Client: The target is the epsilon subunit of bacterial F0F1 ATP synthase: MQLAIWLPHRLLVKAPCQKVMADSTEGAFTLLPRHIDCVARLVPGILLYLQDGQEHLVAVDEGVLVKCGDEVRVATRQAVLGGDLGELRDRIDREFLARDEWERKVRSAAARLESSLVRRFLEFSKTA

My starting binder is a nanobody: QVQLQESGGGLVQAGGSLRLSCAASGTTISGIPMGWYRQAPGKQREWVAGIHFADVTYYADFVKGRFTISRDNAKNTVFLQMNSLKPEDTAVYYCNRIPETDDIDPLPWGKGTQVTVSS

Predicted structure:
Amino acid sequence: MQLAIWLPHRLLVKAPCQKVMADSTEGAFTLLPRHIDCVARLVPGILLYLQDGQEHLVAVDEGVLVKCGDEVRVATRQAVLGGDLGELRDRIDREFLARDEWERKVRSAAARLESSLVRRFLEFSKTA
Amino acid sequence: QVQLQESGGGLVQAGGSLRLSCAASGTTISGIPMGWYRQAPGKQREWVAGIHFADVTYYADFVKGRFTISRDNAKNTVFLQMNSLKPEDTAVYYCNRIPETDDIDPLPWGKGTQVTVSS
Repeated sequence: MQLAIWLPHRLLVKAPCQKVMADSTEGAFTLLPRHIDCVARLVPGILLYLQDGQEHLVAVDEGVLVKCGDEVRVATRQAVLGGDLGELRDRIDREFLARDEWERKVRSAAARLESSLVRRFLEFSKTA
Repeated sequence: QVQLQESGGGLVQAGGSLRLSCAASGTTISGIPMGWYRQAPGKQREWVAGIHFADVTYYADFVKGRFTISRDNAKNTVFLQMNSLKPEDTAVYYCNRIPETDDIDPLPWGKGTQVTVSS
């Protein structure tokens, strides 16, 4: 089985592998060479691949995984190679999830402000 | 031989639109990550947009929402729809395969297509 991990502007990983494990919107899953062809929407998390009896860890952002025959291809906005499991989790929390959380916080704050302004306007309209 | 032929450029006023085409011959580009690049006079060539397998698309920050990359596998062609054009978009536009390494361009570059945006 052949794994390729693509960033938007270059290839990051190209390796023969016996197993790929990743996190999808449908939950964690495992691909073996005889697994049926599939497409999965990846969530930020740890991708593991087995090469020559050794486990390799890659922190991946949101993306798409496609298995077609013996090929497993991943397209993701960001990915980081190496390190131990704890180090990669910290990078996911800092770099991938924190960006989305910040954007959500900004949108939530804007929605609360708009609601507050509307409520104040309605109160003034009643007393007029 | 492998050839890439860009077309669809021209002179347009700011706020206008153009649709670029990149026709490939001598190789099949369906299923291959493809990109659009641009080079302004005196500047280095820069990545603009990419289309990957399963039609996943990415754009450079300066493009946000103005350009759309697509492909037609039957025509062996990649497109770049450019809307709300600005004078800063003036450049020669090229297509190519997104490289497997940072140092190697995978296909011979075409002549490009000139885009000129007047204010």

Where does it sit?

Consultant: Against the target's strands and neighbouring loops, around Trp6 to Leu11 and Arg73 to Arg77. Numbering is sequential along each chain, with no antibody scheme. All structures and binding effects here are computed, not measured.

Client: Does the binder mutation p.Tyr58Gln leave the target held more firmly?

Consultant: No, far less firmly, by prediction. The binder's Tyr58, in CDR2, rests against target Pro8, Thr76 and Arg77. With glutamine, no reliable complex emerges, suggesting that this patch needs the broad surface tyrosine supplies.

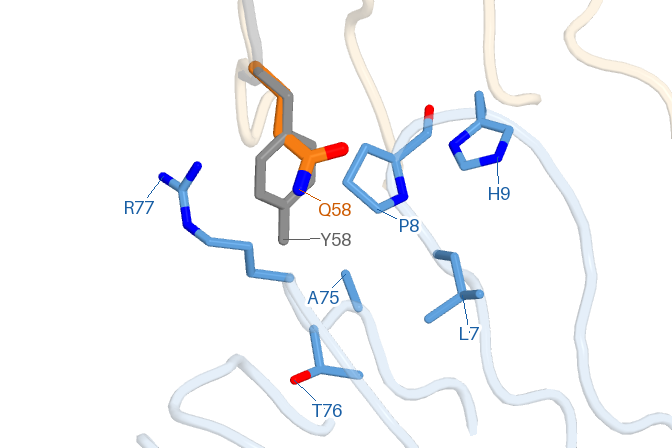
The p.Tyr58Gln mutation overlaid on the parent pose, with the old side chain gray, the new one orange, and target residues including Pro8 and Arg77 blue. Each close-up shows one of several predicted models, with close polar atoms joined by dashes; a bond that most other predictions lack is treated as absent in the text.

Client: Would you estimate that p.Phe53Ile + p.Pro99Asp + p.Glu100Arg strengthens, weakens or preserves binding?

Consultant: Weakens it greatly, by this estimate. In the parent, Phe53 covers target Trp6, Val66 and Arg73 to Ala75, Pro99 pairs backbones with target Leu11, and Glu100 forms a salt bridge with target Lys14. The variant cannot be placed confidently. Ring loss and charge reversal are both plausible causes.

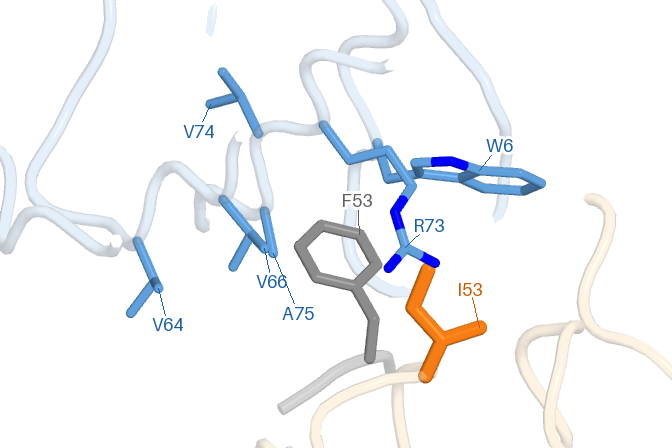
The p.Phe53Ile mutation on the parent pose, beside target Trp6, Val66 and Arg73.

Client: Classify binding after p.Ala54Val + p.Tyr58Arg + p.Asp102Tyr as increased, decreased or unchanged.

Consultant: Sharply decreased in the prediction, with no dependable pose. Binder Ala54 only grazes target Val66, so likelier culprits are losing Asp102's salt bridge to target Arg10 and swapping Tyr58 for a positive charge beside target Arg77.

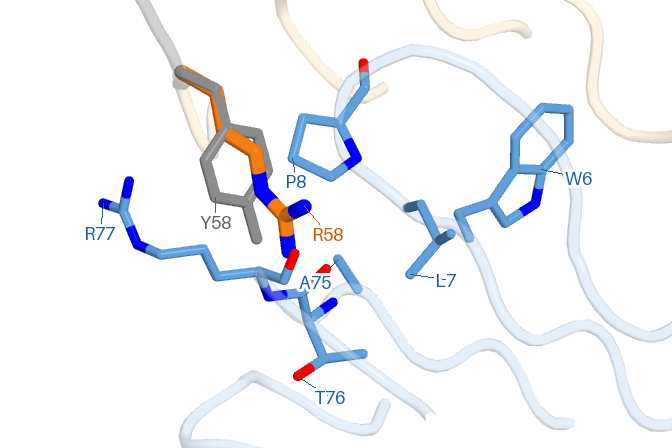
The p.Tyr58Arg mutation on the parent pose, near target Pro8, Thr76 and Arg77.

Client: Would you keep or drop p.Ile98Met?

Consultant: Keep it; predicted binding improves, and it becomes the parent. This CDR3 position touches target His9 with either residue, while binder Tyr58 gains contact with target Ala75. Flexible, unbranched methionine may settle in more easily, though the contacts alone don't establish that.

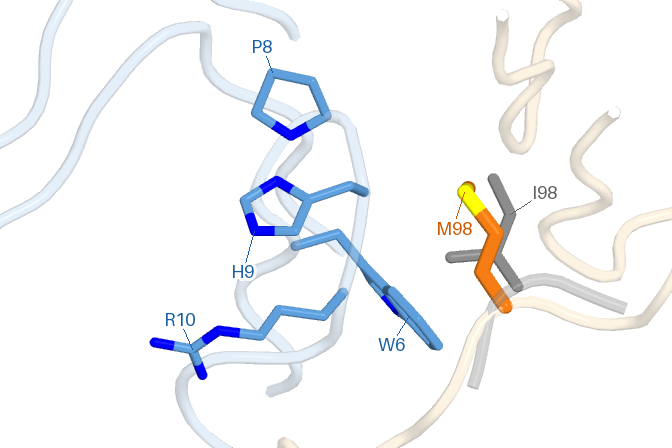
The p.Ile98Met mutation beside target Trp6, Pro8 and His9.

Client: I'm curious whether p.Pro33Val + p.Pro99Tyr grips more firmly than the parent.

Consultant: No, the expected grip is much weaker, and the placement is uncertain. The parent's Pro33, in CDR1, lies against target Trp6, and its Pro99 hydrogen-bonds to target Leu11 through the backbone. Proline's rigidity may hold these loops ready for contact.

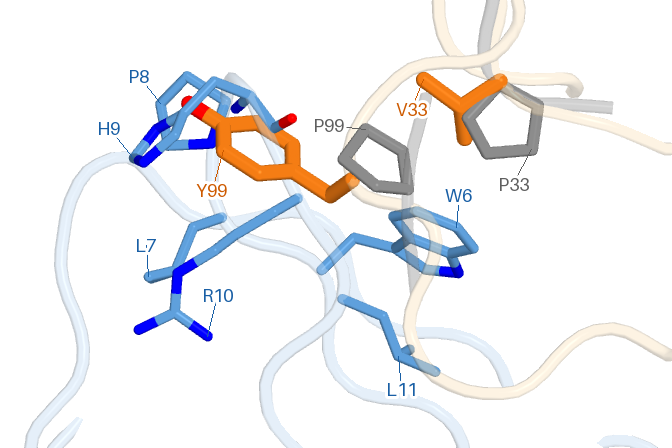
The p.Pro33Val + p.Pro99Tyr mutations on the parent pose, near target Trp6 and Leu11.

Client: What is your best estimate for p.Phe53Ile + p.Val56Ile + p.Tyr58Asp?

Consultant: Binding weakens severely, by this estimate. The parent's Val56 meets target Val64, and its Tyr58 now hydrogen-bonds to the backbone of target Ala75 and Thr76. The variant finds no convincing pose, perhaps because it strips two aromatic rings from CDR2.

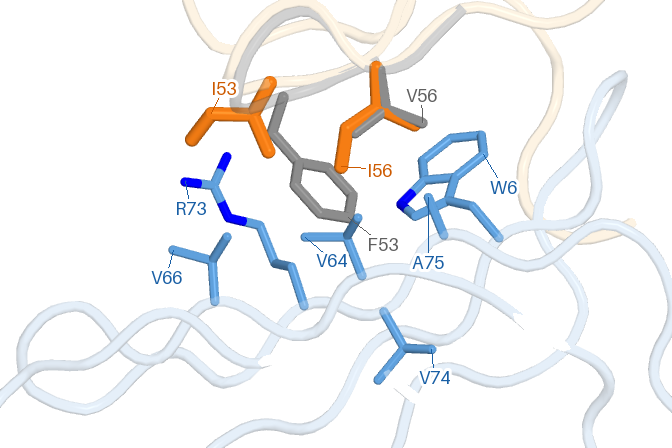
The p.Phe53Ile + p.Val56Ile mutations on the parent pose, near target Val64 and Val66.

Client: How would you classify p.His52Arg + p.Phe53Asn + p.Tyr58Gly?

Consultant: Computed binding is greatly decreased. Binder His52 nestles among target Trp6, Pro8 and Ala75, hydrogen-bonding to the Pro8 backbone. A long, charged arginine may fit poorly there, and the rings at binder positions 53 and 58 disappear too. No trustworthy pose remains, and the effects cannot be separated.

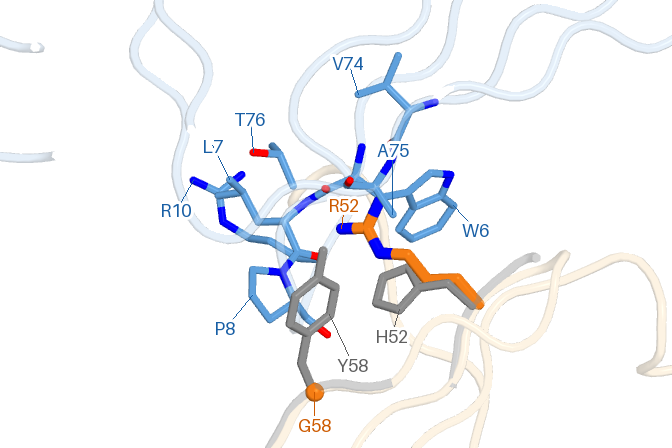
The p.His52Arg + p.Tyr58Gly mutations on the parent pose, near target Trp6, Pro8 and Ala75.

Client: Should I keep or drop p.His52Phe + p.Pro106Ser?

Consultant: Keep it as the new parent; modelled binding improves. Binder Phe52 retains histidine's neighbours without its hydrogen bond. Binder Met98 gains target Trp6, although Tyr58 loses its packing against target Ala75 and its bond to target Thr76. A nonpolar ring may suit this hydrophobic spot. Binder position 106 makes no lasting contact either way, but could influence CDR3's shape.

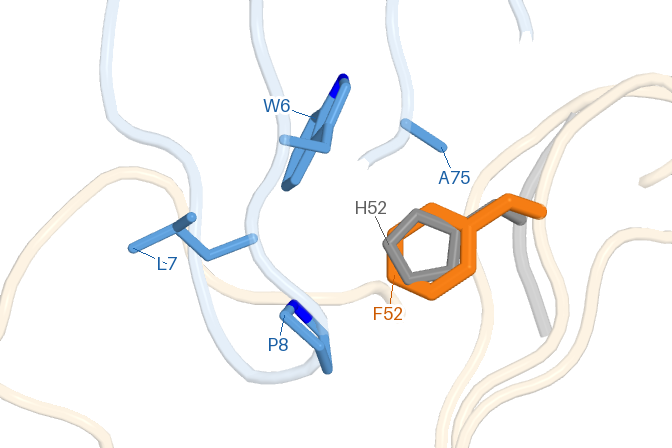
The p.His52Phe mutation among target Trp6, Leu7, Pro8 and Ala75.

Client: Is the target bound more firmly with p.Gly31Met + p.Tyr58Phe + p.Pro99Arg?

Consultant: No, far less firmly, as predicted here. Binder Met31 preserves a backbone hydrogen bond to target Arg73, and Phe58 keeps tyrosine's packing partners while adding target Ala75. Binder Arg99, however, loses the backbone pairing with target Leu11 and only brushes the surface. That loss may matter, as may the missing tyrosine hydroxyl.

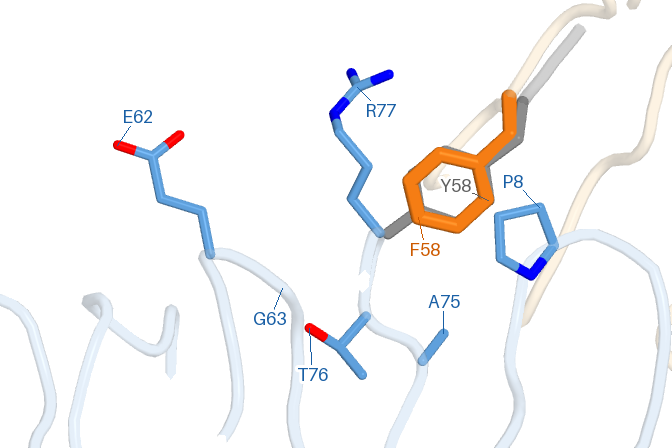
The p.Tyr58Phe mutation beside target Pro8, Ala75, Thr76 and Arg77.

Client: Does p.Pro33Tyr + p.Met98Gln strengthen, weaken or preserve binding?

Consultant: Weakens it greatly, by this estimate, leaving no reliable pose. Both parent residues touch target Trp6, and Met98 also meets target His9. Tyrosine could crowd the tryptophan, while glutamine brings a polar amide to nonpolar packing.

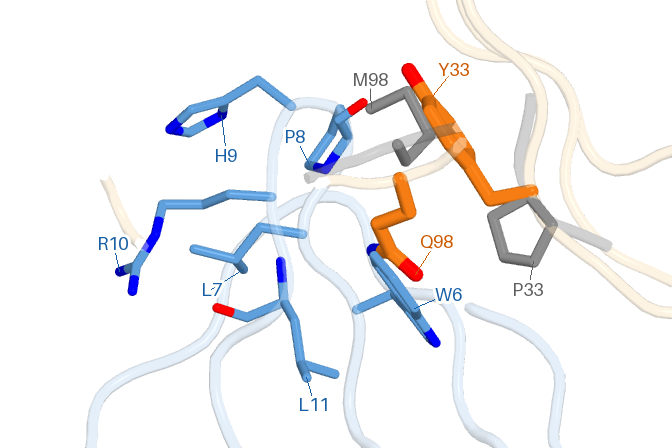
The p.Pro33Tyr + p.Met98Gln mutations on the parent pose, near target Trp6 and His9.

Client: Is binding increased, decreased or unchanged with p.Val56Ile + p.Tyr58Met?

Consultant: Decreased by a wide predicted margin. Binder Ile56 still meets target Val64, and Met58 covers tyrosine's patch plus target Ala75. Elsewhere, binder Gly31 loses its bond to target Arg73, and Met98 trades target Trp6 for Pro8. The local contacts don't explain the drop; the binder may sit differently overall.

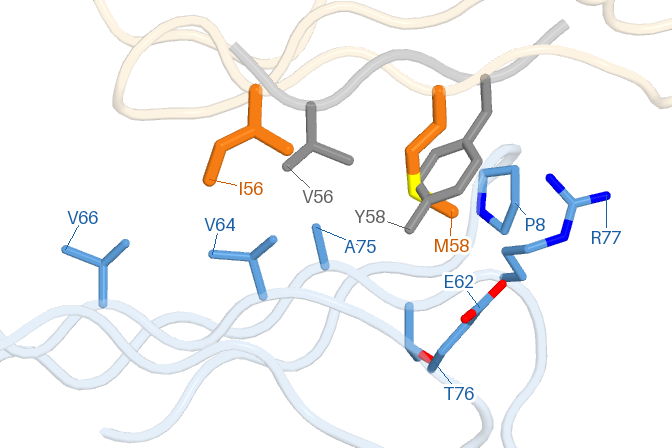
The p.Val56Ile + p.Tyr58Met mutations near target Pro8, Val64 and Arg77.

Client: Keep or drop p.Phe53Asn + p.Tyr58His?

Consultant: Drop it; expected binding suffers badly, and the complex becomes uncertain. Smaller, more polar residues probably cannot replace binder Phe53 over target Val66 and Tyr58 against target Pro8.

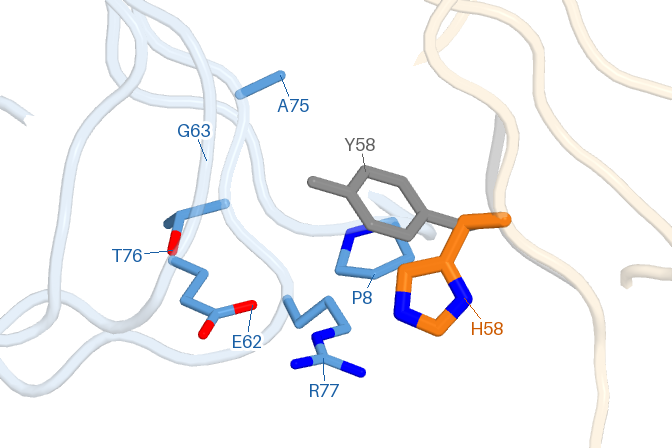
The p.Tyr58His mutation on the parent pose, near target Pro8, Thr76 and Arg77.

Client: Would p.Pro33Val + p.Ala54Trp give a firmer hold?

Consultant: No, the predicted hold is far looser, with no credible pose. The parent's Ala54 just skims target Val64 and Val66. Tryptophan may be too bulky there, but replacing binder Pro33 against target Trp6 could equally be responsible.

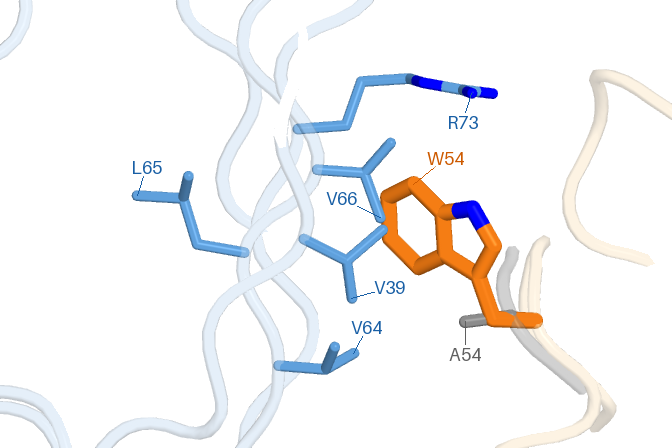
The p.Ala54Trp mutation on the parent pose, near target Val39, Val64 and Val66.

Client: Which way do you estimate binding goes with p.Tyr58Ser + p.Met98Asp?

Consultant: It weakens steeply, by this estimate, and the binder has no clear placement. Serine is probably too short to span target Pro8, Thr76 and Arg77 as tyrosine does, and charged aspartate seems a poor substitute for methionine against target Trp6.

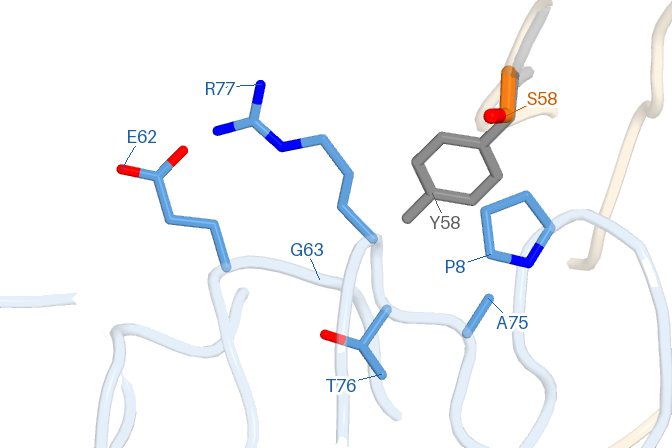
The p.Tyr58Ser mutation on the parent pose, beside target Pro8, Thr76 and Arg77.

Client: Classify the effect of p.Gly31Asn + p.Ala54Leu + p.Tyr59Ser.

Consultant: Predicted binding is increased, so this variant becomes the parent. Where alanine hardly reaches the strands, binder Leu54 engages Leu117, Arg120 and Phe121 on a target helix, and its backbone hydrogen-bonds to Arg120. Binder Asn31 exchanges glycine's bond to target Arg73 for packing against target Phe124. Binder Tyr58 regains target Ala75, Phe53 loses target Trp6, and binder position 59 stays without steady contact. The added hydrophobic packing plausibly helps, though no mutation is isolated.

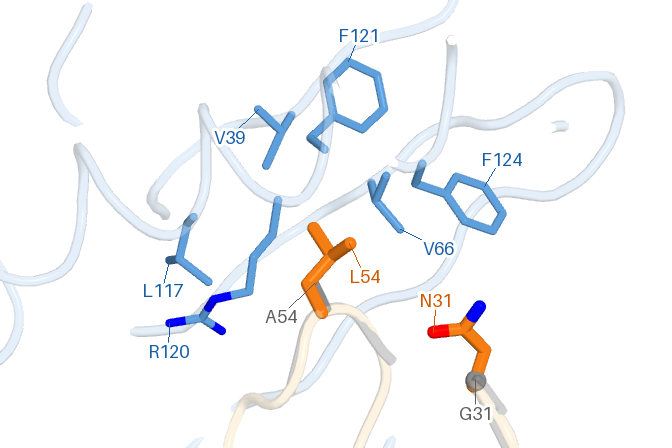
The p.Gly31Asn + p.Ala54Leu mutations near target Leu117, Arg120, Phe121 and Phe124, with the old binder overlaid on the new pose.

Client: Which design is best overall?

Consultant: The one carrying p.Gly31Asn + p.His52Phe + p.Ala54Leu + p.Tyr59Ser + p.Ile98Met + p.Pro106Ser. Its interface is confidently modelled, and its predicted binding is far better than at the start. Its sequence is: QVQLQESGGGLVQAGGSLRLSCAASGTTISNIPMGWYRQAPGKQREWVAGIFFLDVTYSADFVKGRFTISRDNAKNTVFLQMNSLKPEDTAVYYCNRMPETDDIDSLPWGKGTQVTVSS

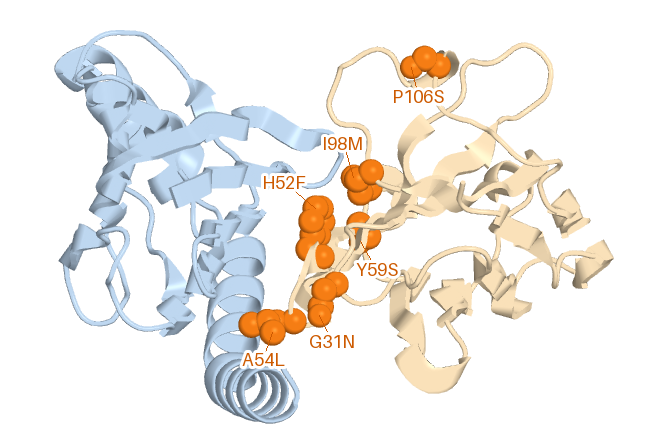
The whole final complex, with the target pale blue, the binder pale orange and side chains differing from the start as orange spheres.

Client: What does this target want from a binder?

Consultant: The predictions favor an aromatic, hydrophobic CDR2: Phe52 against target Trp6 and Pro8, Phe53 over target Val64, Val66 and Arg73 to Ala75, Leu54 reaching the helix, and Tyr58 spanning target Pro8 and Ala75 to Arg77. Around target Trp6, they favor binder Pro33 and a flexible, nonpolar Met98, the only improvement isolated. In CDR3, they favor keeping Pro99's backbone pairing with target Leu11, and acidic Glu100 and Asp102 opposite target Lys14 and Arg10.

They argue against replacing binder Tyr58, since every variant doing so fares far worse, even with phenylalanine. They also disfavor losing Phe53, Pro33 or Pro99, making binder position 98 polar, or removing those salt bridges, although these warnings rest on combined mutations.